Shaping an antibody against a mycobacterial helicase

The target comes from a superfamily II DNA helicase of Mycobacteriales and may be a single domain: MADGPVYVVDRVVTRPGRAKDFIDCYLSEYAPGARERGMSLRAILVSPPIWFTDQTNTVTITWTLPDARAWWEMTWKGRPDASVGQWWDGVAALICTRSRSVAAAPEDVDGLCDV

The starting binder is an antibody Fv: VH: QITLKESGPTLVKPTQTLTLTCTFSGFSIRNFFIIVSWIRQPPGKALEWLASINSEDMKLNNPSLKSRLTVTKDTSKNQVVLTMTNMDPVDTATYYCARTHVETDDIFGIDIWGQGTLVTVSS VL: DIQMTQSPSSLSTSVGDRVTITCRASQDIYKFLAWYQQKPGKAPKLLIYAADTLQSGVASRFSGSGSGTDFTFTISSLQPEDVATYFCQQDYSFVATFGQGTKLEIK

Computed backbone of the complex, before any changes:
Amino acid sequence: MADGPVYVVDRVVTRPGRAKDFIDCYLSEYAPGARERGMSLRAILVSPPIWFTDQTNTVTITWTLPDARAWWEMTWKGRPDASVGQWWDGVAALICTRSRSVAAAPEDVDGLCDV
Amino acid sequence: QITLKESGPTLVKPTQTLTLTCTFSGFSIRNFFIIVSWIRQPPGKALEWLASINSEDMKLNNPSLKSRLTVTKDTSKNQVVLTMTNMDPVDTATYYCARTHVETDDIFGIDIWGQGTLVTVSS
Amino acid sequence: DIQMTQSPSSLSTSVGDRVTITCRASQDIYKFLAWYQQKPGKAPKLLIYAADTLQSGVASRFSGSGSGTDFTFTISSLQPEDVATYFCQQDYSFVATFGQGTKLEIK
Repeated sequence: MADGPVYVVDRVVTRPGRAKDFIDCYLSEYAPGARERGMSLRAILVSPPIWFTDQTNTVTITWTLPDARAWWEMTWKGRPDASVGQWWDGVAALICTRSRSVAAAPEDVDGLCDV
Repeated sequence: QITLKESGPTLVKPTQTLTLTCTFSGFSIRNFFIIVSWIRQPPGKALEWLASINSEDMKLNNPSLKSRLTVTKDTSKNQVVLTMTNMDPVDTATYYCARTHVETDDIFGIDIWGQGTLVTVSS
Repeated sequence: DIQMTQSPSSLSTSVGDRVTITCRASQDIYKFLAWYQQKPGKAPKLLIYAADTLQSGVASRFSGSGSGTDFTFTISSLQPEDVATYFCQQDYSFVATFGQGTKLEIK
């Protein structure tokens, strides 16, 4: 069984000049639902740390859940809500690419994934 | 190679309890991303999901059958067990155990199925 | 409960023909839909997940599309080994439901 927190990481490459617009939409429109599903916002990072007007930025958003069980509860709640995927489709004009990953601290990995 | 295999009785009388065991290899139910499920298919009819269990011992049962179903796991034996009470002839079906890999926003579908075991319920 | 309505229920066509099977969900399921092939006496085999993503090791003649409530499964050029029953399945909720199937035969 997993003992430590689980992280959900969104990595978003925004279209040139659109990083701030994306972050504003994400925080005002996406984040309330994410909190309802049990995620806590840990960090939002912009890379490079410059607001480009004519180049892309990468926005990395890290959420935390207290454990693997909380991640499963979030996954089951989030899945029965088509509005989550529809939200991502709705902001596609701000985005070049995006991905989501699940992560853990190195010391917690052995308790989460065993082959 | 990843495999799942169903075992248990092939003939059950009405009102009896059915117990089926899924034995799997090539993966562990300790894997954070894995769901093991039981699914049945009456002859000539659509598949019906029965129950699921994950690495955190969280369980989900088909609401229409909820009181009849129990799913448990034995991680050290790589087994998942389905118990279904009060069997009736309408429960005659091929019973499958199956695996889903869930990660991030995507479910990868039911990617690995057992061969299935036909359970006939008759007096 | 999410109902999956599949059409046609059966289809007979020739080797090399394009095959199209449709699936309709009773509510918006976004792209959370999978397609399976089942041959007689065998377990289903996953072909497509997330509406349009081809499972590893599956032939490229199989494809899927759709979002919301209407989904399409296509075999671009039917092969003799494709004779089977095909099912859609919503995985929008972990209470999965399946289409009744489409039996595909060669003329």

Binder residues carry H: for the heavy chain or L: for the light chain, with sequential numbering along each; target residues have no prefix. All structures and binding effects here are inferred by computation, not observed in experiments.

The site centers on a helical stretch bearing W71, W72, W76 and R79. H:F32 sits among V6, A68, W71, V102 and L112, while H:M58 lies across R69, W72, E73 and W76. Salt bridges join H:R30 to D114 and H:D105 to R100, and the light chain reaches from T75 to D89. Each trial modifies the reference, the best design so far, and is compared with it.

What happens when H:R30→Y, H:M58→H and L:D91→R are made together?

The design ranks far lower than the start. The swaps remove the positive charge paired with D114, replace the methionine lying over W72 and W76, and introduce an arginine near R79, where repulsion is plausible. No reliable bound arrangement emerges, so the new contacts are unknown and no single swap can be blamed.

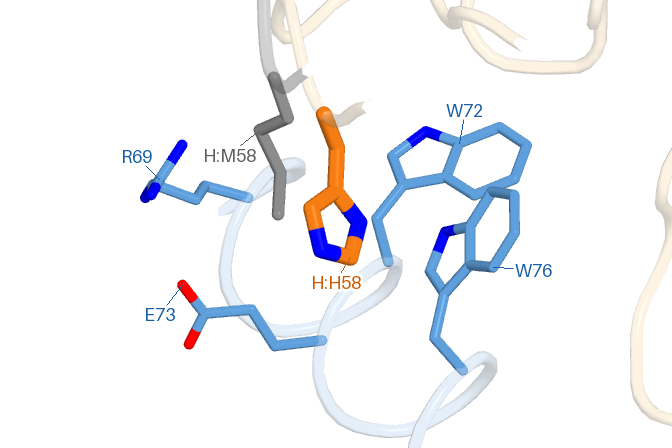
H:M58→H beside R69, W72, E73 and W76, with the old side chain gray, the new one orange and target residues blue. Throughout, dashed lines are the polar contacts of just the one model drawn; the text goes by what most predictions agree on, which may be fewer bonds.

How does the combination of H:F32→L, H:N54→H and H:V102→F fare?

It underperforms in silico. In CDR-H1, H:L32 keeps only W71 from the phenylalanine's hydrophobic pocket, and its backbone hydrogen bonds to W72 and L112 disappear. H:H54 and H:F102 still touch W72, the histidine also reaching V115, but H:E56 loses hold of A68 and R69. The heavy chain seems less well seated, though any of the swaps could be responsible.

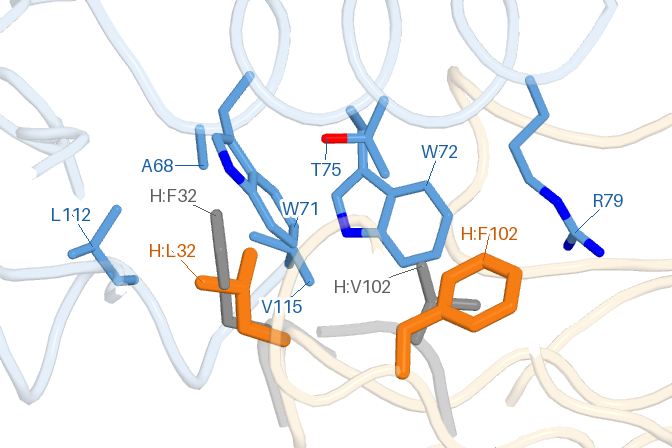
H:F32→L and H:V102→F, with target residues including A68, W71, W72 and L112.

What about H:F32→T with H:M58→V and H:D105→R?

The calculation disfavors this set. Threonine preserves the backbone hydrogen bonds and adds one to the backbone of L112, but leaves V6, A68 and V102. The short valine only grazes R69 and W76, and H:R105 rests against the like-charged R100 where a salt bridge had been. Reduced packing and lost charge pairing may both contribute.

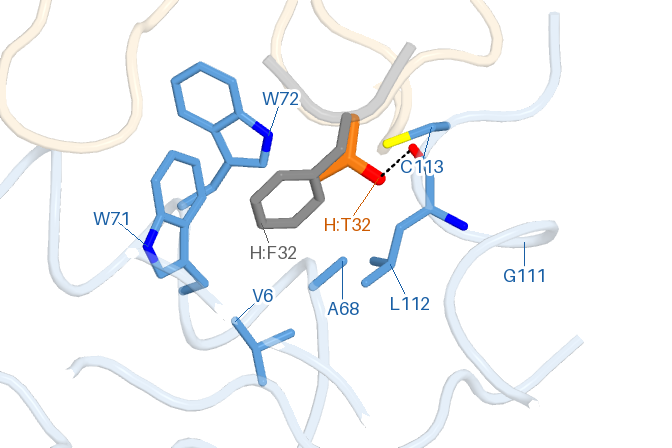
H:F32→T, shown with V6, A68, W71, W72 and L112.

Does H:F32→W alone make a difference?

The ranking hardly moves, and the reference stays. Tryptophan reproduces the phenylalanine's packing and backbone hydrogen bonds, so the pocket appears to accept a larger ring without rewarding it. Changes elsewhere are mixed: H:S55 gains a hydrogen bond to W72, L:Y92 loses its bond to A82, and H:E56 approaches the similarly negative D3.

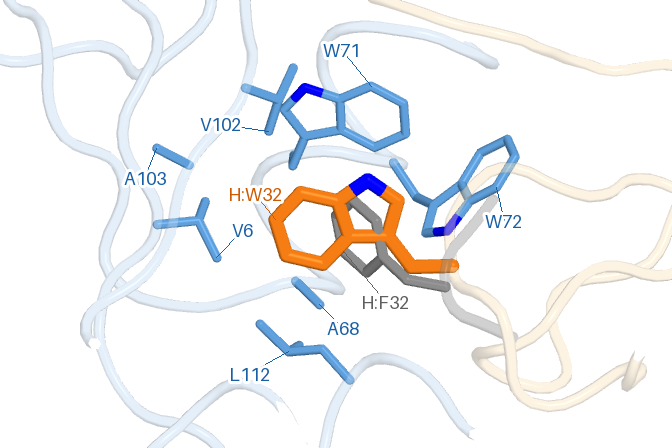
H:F32→W among V6, A68, W71, W72, V102 and L112.

What does L:F94→R do in CDR-L3?

Predicted binding is essentially unchanged, and the swap is not kept. Phenylalanine lies against T75, W76 and R79; arginine retains only W76 but hydrogen bonds to its backbone. H:R30 also gains bonds to the backbone of D110 and G111, while H:F32 loses its bond to L112. The polar gains may offset the losses.

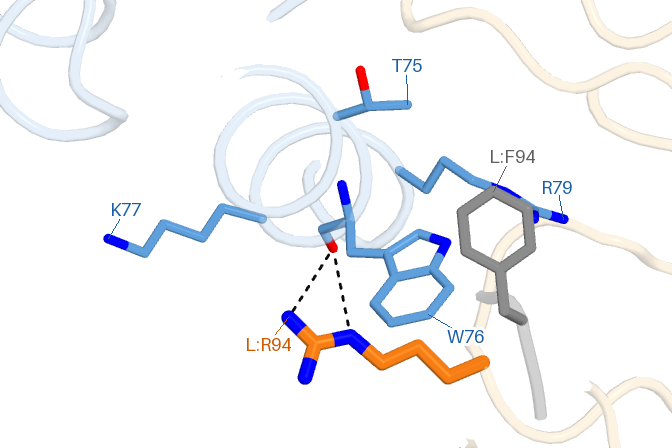
L:F94→R beside T75, W76, K77 and R79.

Where do H:R30→T, H:M58→G and L:F94→L leave the design?

It ranks lower. Threonine gives up the D114 salt bridge, and glycine, lacking a side chain, keeps just a trace of contact with W76. Leucine still meets W76 and R79, trading T75 for P80. The heavy-chain losses look the likelier cause, although this trial cannot separate them from the light-chain swap.

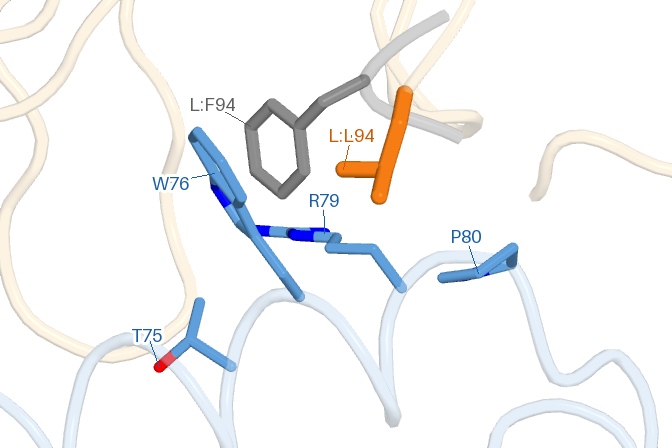
L:F94→L with T75, W76, R79 and P80.

How does H:F32→M compare?

It is predicted to boost binding and becomes the reference. Methionine retains V6, A68, W71 and L112, exchanges V102 for C113, and preserves the backbone hydrogen bonds to W72 and L112. Nearby, H:S28 picks up V115. Since tryptophan brings no gain here, a flexible hydrophobic chain that adapts to the pocket may matter more than bulk.

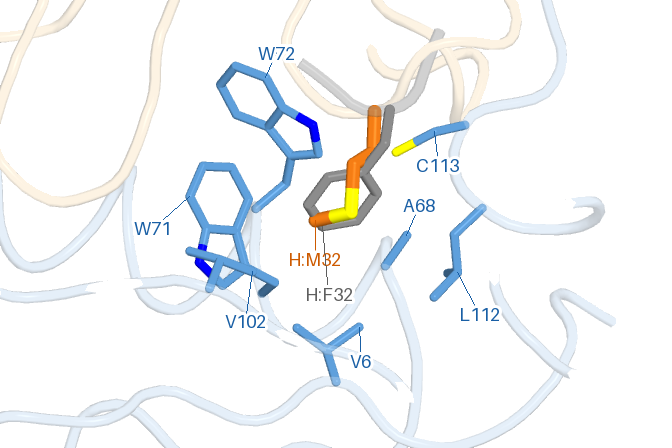
H:F32→M among V6, A68, W71, W72, V102, L112 and C113.

What follows from H:M58→H on its own?

The variant underperforms the new reference in silico. In CDR-H2, histidine hydrogen bonds to R69 and W76 and still touches both W72 and W76, but lacks methionine's packing against R69 and E73. A bond from the H:D105 backbone to R79 also goes. This surface apparently suits a long nonpolar chain better than a compact polar ring.

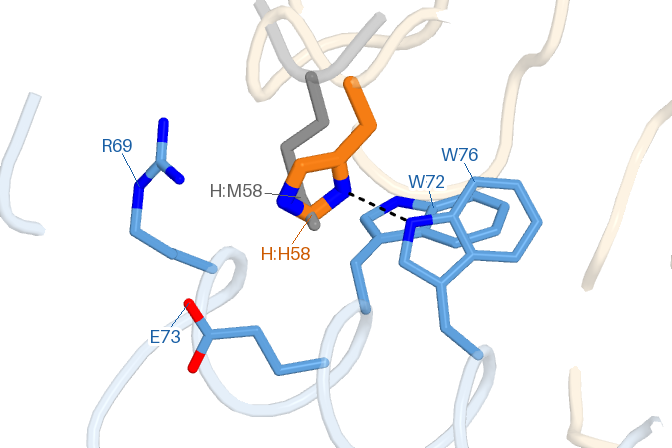
H:M58→H against R69, W72, E73 and W76.

And what is the effect of L:F94→P?

It is predicted to diminish binding sharply. In the reference, phenylalanine spans W72, T75, W76 and R79, whereas proline meets only W76 and P80. L:F32 and the H:D105 backbone also lose R79, and L:Y30 loses its hydrogen bond to D89. Because arginine is tolerated here in the starting design, proline's constrained backbone is a likelier cause than the missing aromatic ring alone.

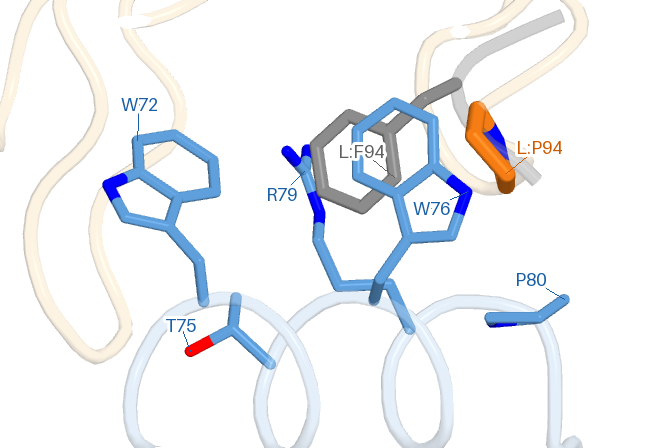
L:F94→P beside W72, T75, W76, R79 and P80.

How do H:S28→V, H:T104→L and L:F32→E work together?

They are strongly disfavored by the calculation. H:V28 loses V115, yet H:L104 in CDR-H3 spreads over V8, W71, M74, R100 and V102, where threonine touched R100 and S101. L:E32 replaces aromatic packing against R79 with a salt bridge, while L:D91 loses both its own salt bridge and its backbone hydrogen bond to that arginine. Disturbing the R79 network may outweigh the added packing, but no swap is tested alone.

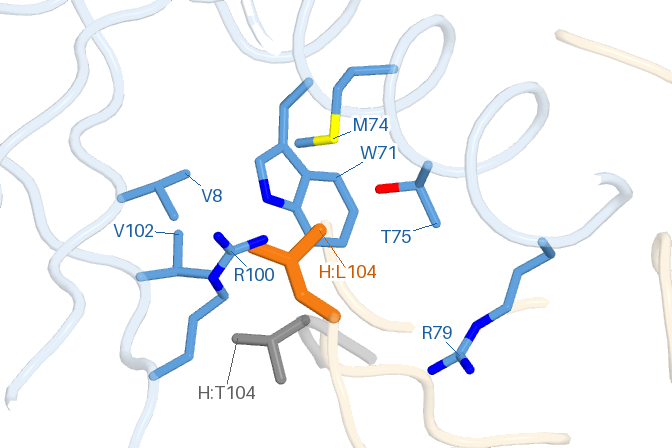
H:T104→L with V8, W71, M74, R100 and V102 among the residues drawn.

What comes of H:R30→H, H:E56→V and L:Y92→F?

This design ranks higher, and all three swaps enter the reference. Histidine trades the D114 salt bridge for side-chain and backbone hydrogen bonds with D114, plus a bond to the backbone of G111. Valine keeps the glutamate's contacts with A68 and R69 and adds W72, a fitting neighbor for a nonpolar group. L:F92 lacks the hydroxyl that bonded to the backbone of P80 and A82, but lies along P80, D81 and A82. The credit belongs to the set.

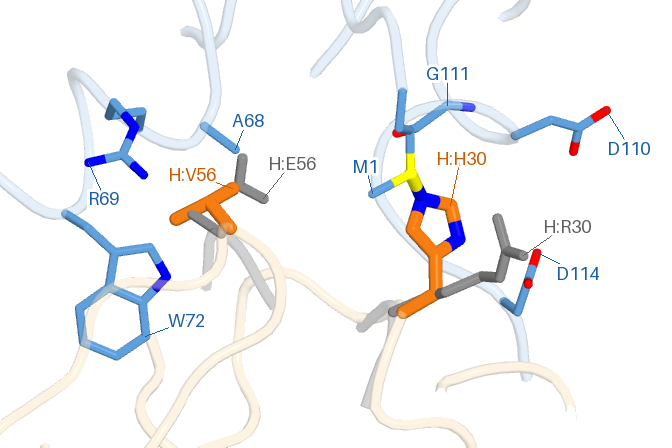
H:R30→H and H:E56→V, with target residues including A68, R69, W72, G111 and D114.

What if H:H30→R is combined with H:F108→W and L:F94→N?

The result is roughly level with the reference, which is retained. Arginine restores the D114 salt bridge at the expense of histidine's hydrogen bonds. Asparagine only brushes W76, but H:W108 reaches T75, W76 and R79 from a position that had no stable contact. The tryptophan may compensate by covering much of the surface L:F94 vacates.

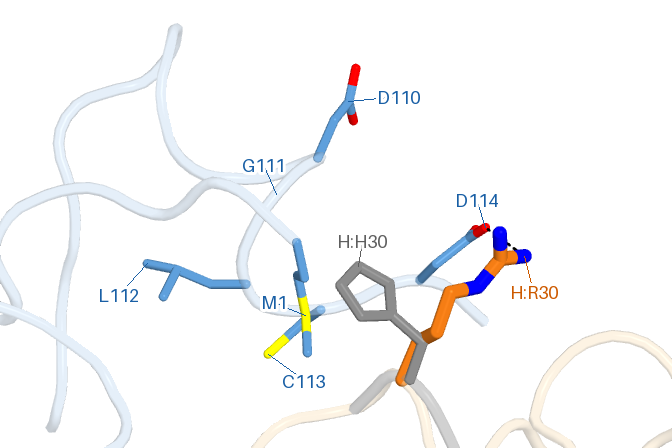
H:H30→R near M1 and the stretch from D110 to D114.

Does L:F32→Y change anything in CDR-L1?

The calculation has no clear preference, so phenylalanine stays. Either ring rests against R79, and the added hydroxyl finds no hydrogen-bond partner on the target. H:M32 gains contact with V102, without evident benefit.

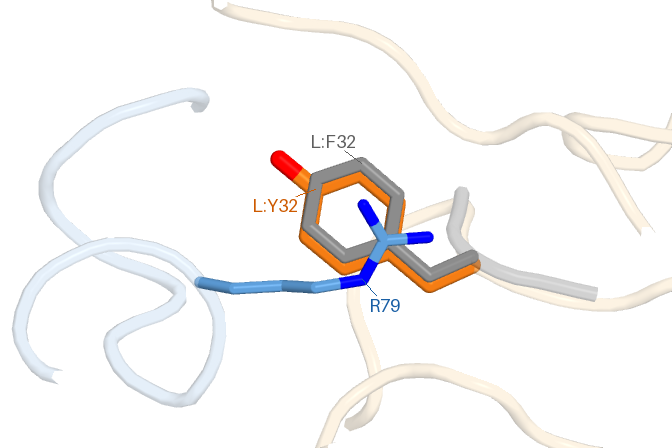
L:F32→Y next to R79.

How does the design respond to H:D57→E?

It ranks about the same, leaving the reference in place. Aspartate only skims R69, and the longer glutamate makes no lasting target contact. Keeping the same charge at the edge of the interface plausibly changes little.

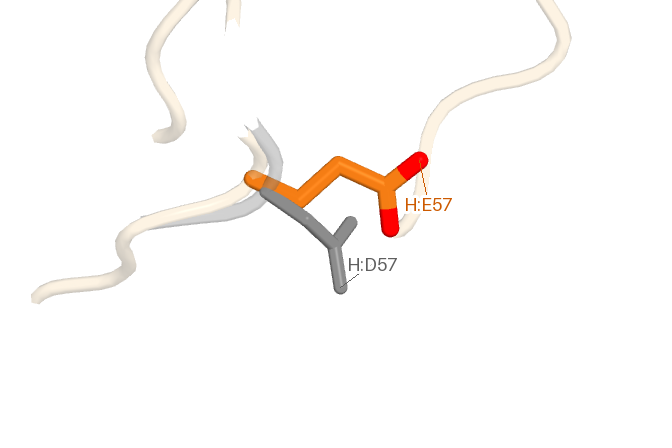
H:D57→E, with no target residue near enough to draw.

Which design comes out on top?

The one carrying H:R30→H, H:F32→M, H:E56→V and L:Y92→F, which far outperforms the start in silico and has a confidently modelled interface: VH: QITLKESGPTLVKPTQTLTLTCTFSGFSIHNMFIIVSWIRQPPGKALEWLASINSVDMKLNNPSLKSRLTVTKDTSKNQVVLTMTNMDPVDTATYYCARTHVETDDIFGIDIWGQGTLVTVSS VL: DIQMTQSPSSLSTSVGDRVTITCRASQDIYKFLAWYQQKPGKAPKLLIYAADTLQSGVASRFSGSGSGTDFTFTISSLQPEDVATYFCQQDFSFVATFGQGTKLEIK

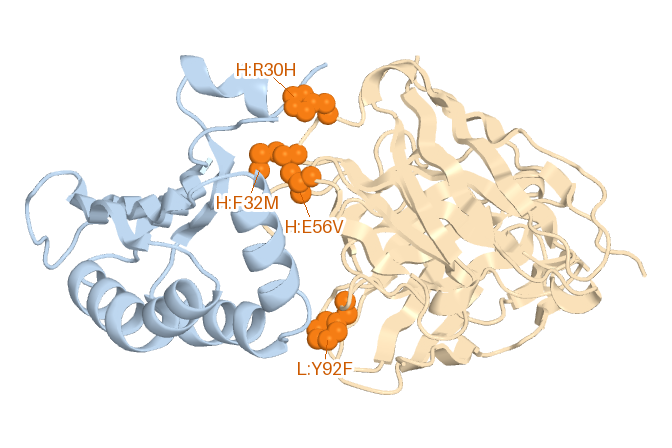
The final complex, with the target pale blue, the binder pale orange and side chains that differ from the start as orange spheres.

What does this target want from a binder?

The predictions favor flexible hydrophobic side chains around the target's tryptophans: H:M32 in the W71 pocket, with its backbone hydrogen bonds intact, and H:M58 across R69, W72 and W76. As a group, they also favor a hydrogen-bonding histidine at H:30, a small nonpolar residue at H:56 and phenylalanine at L:92. The best model surrounds R79 with L:D91 and aromatic rings at L:32 and L:94, and pairs H:D105 with R100.

The calculations argue most directly against proline at L:94 and histidine at H:58. On the weaker evidence of combined swaps, they also discourage leucine or threonine at H:32, short side chains at H:58, an acid at L:32, and charge reversal at L:91 or H:105.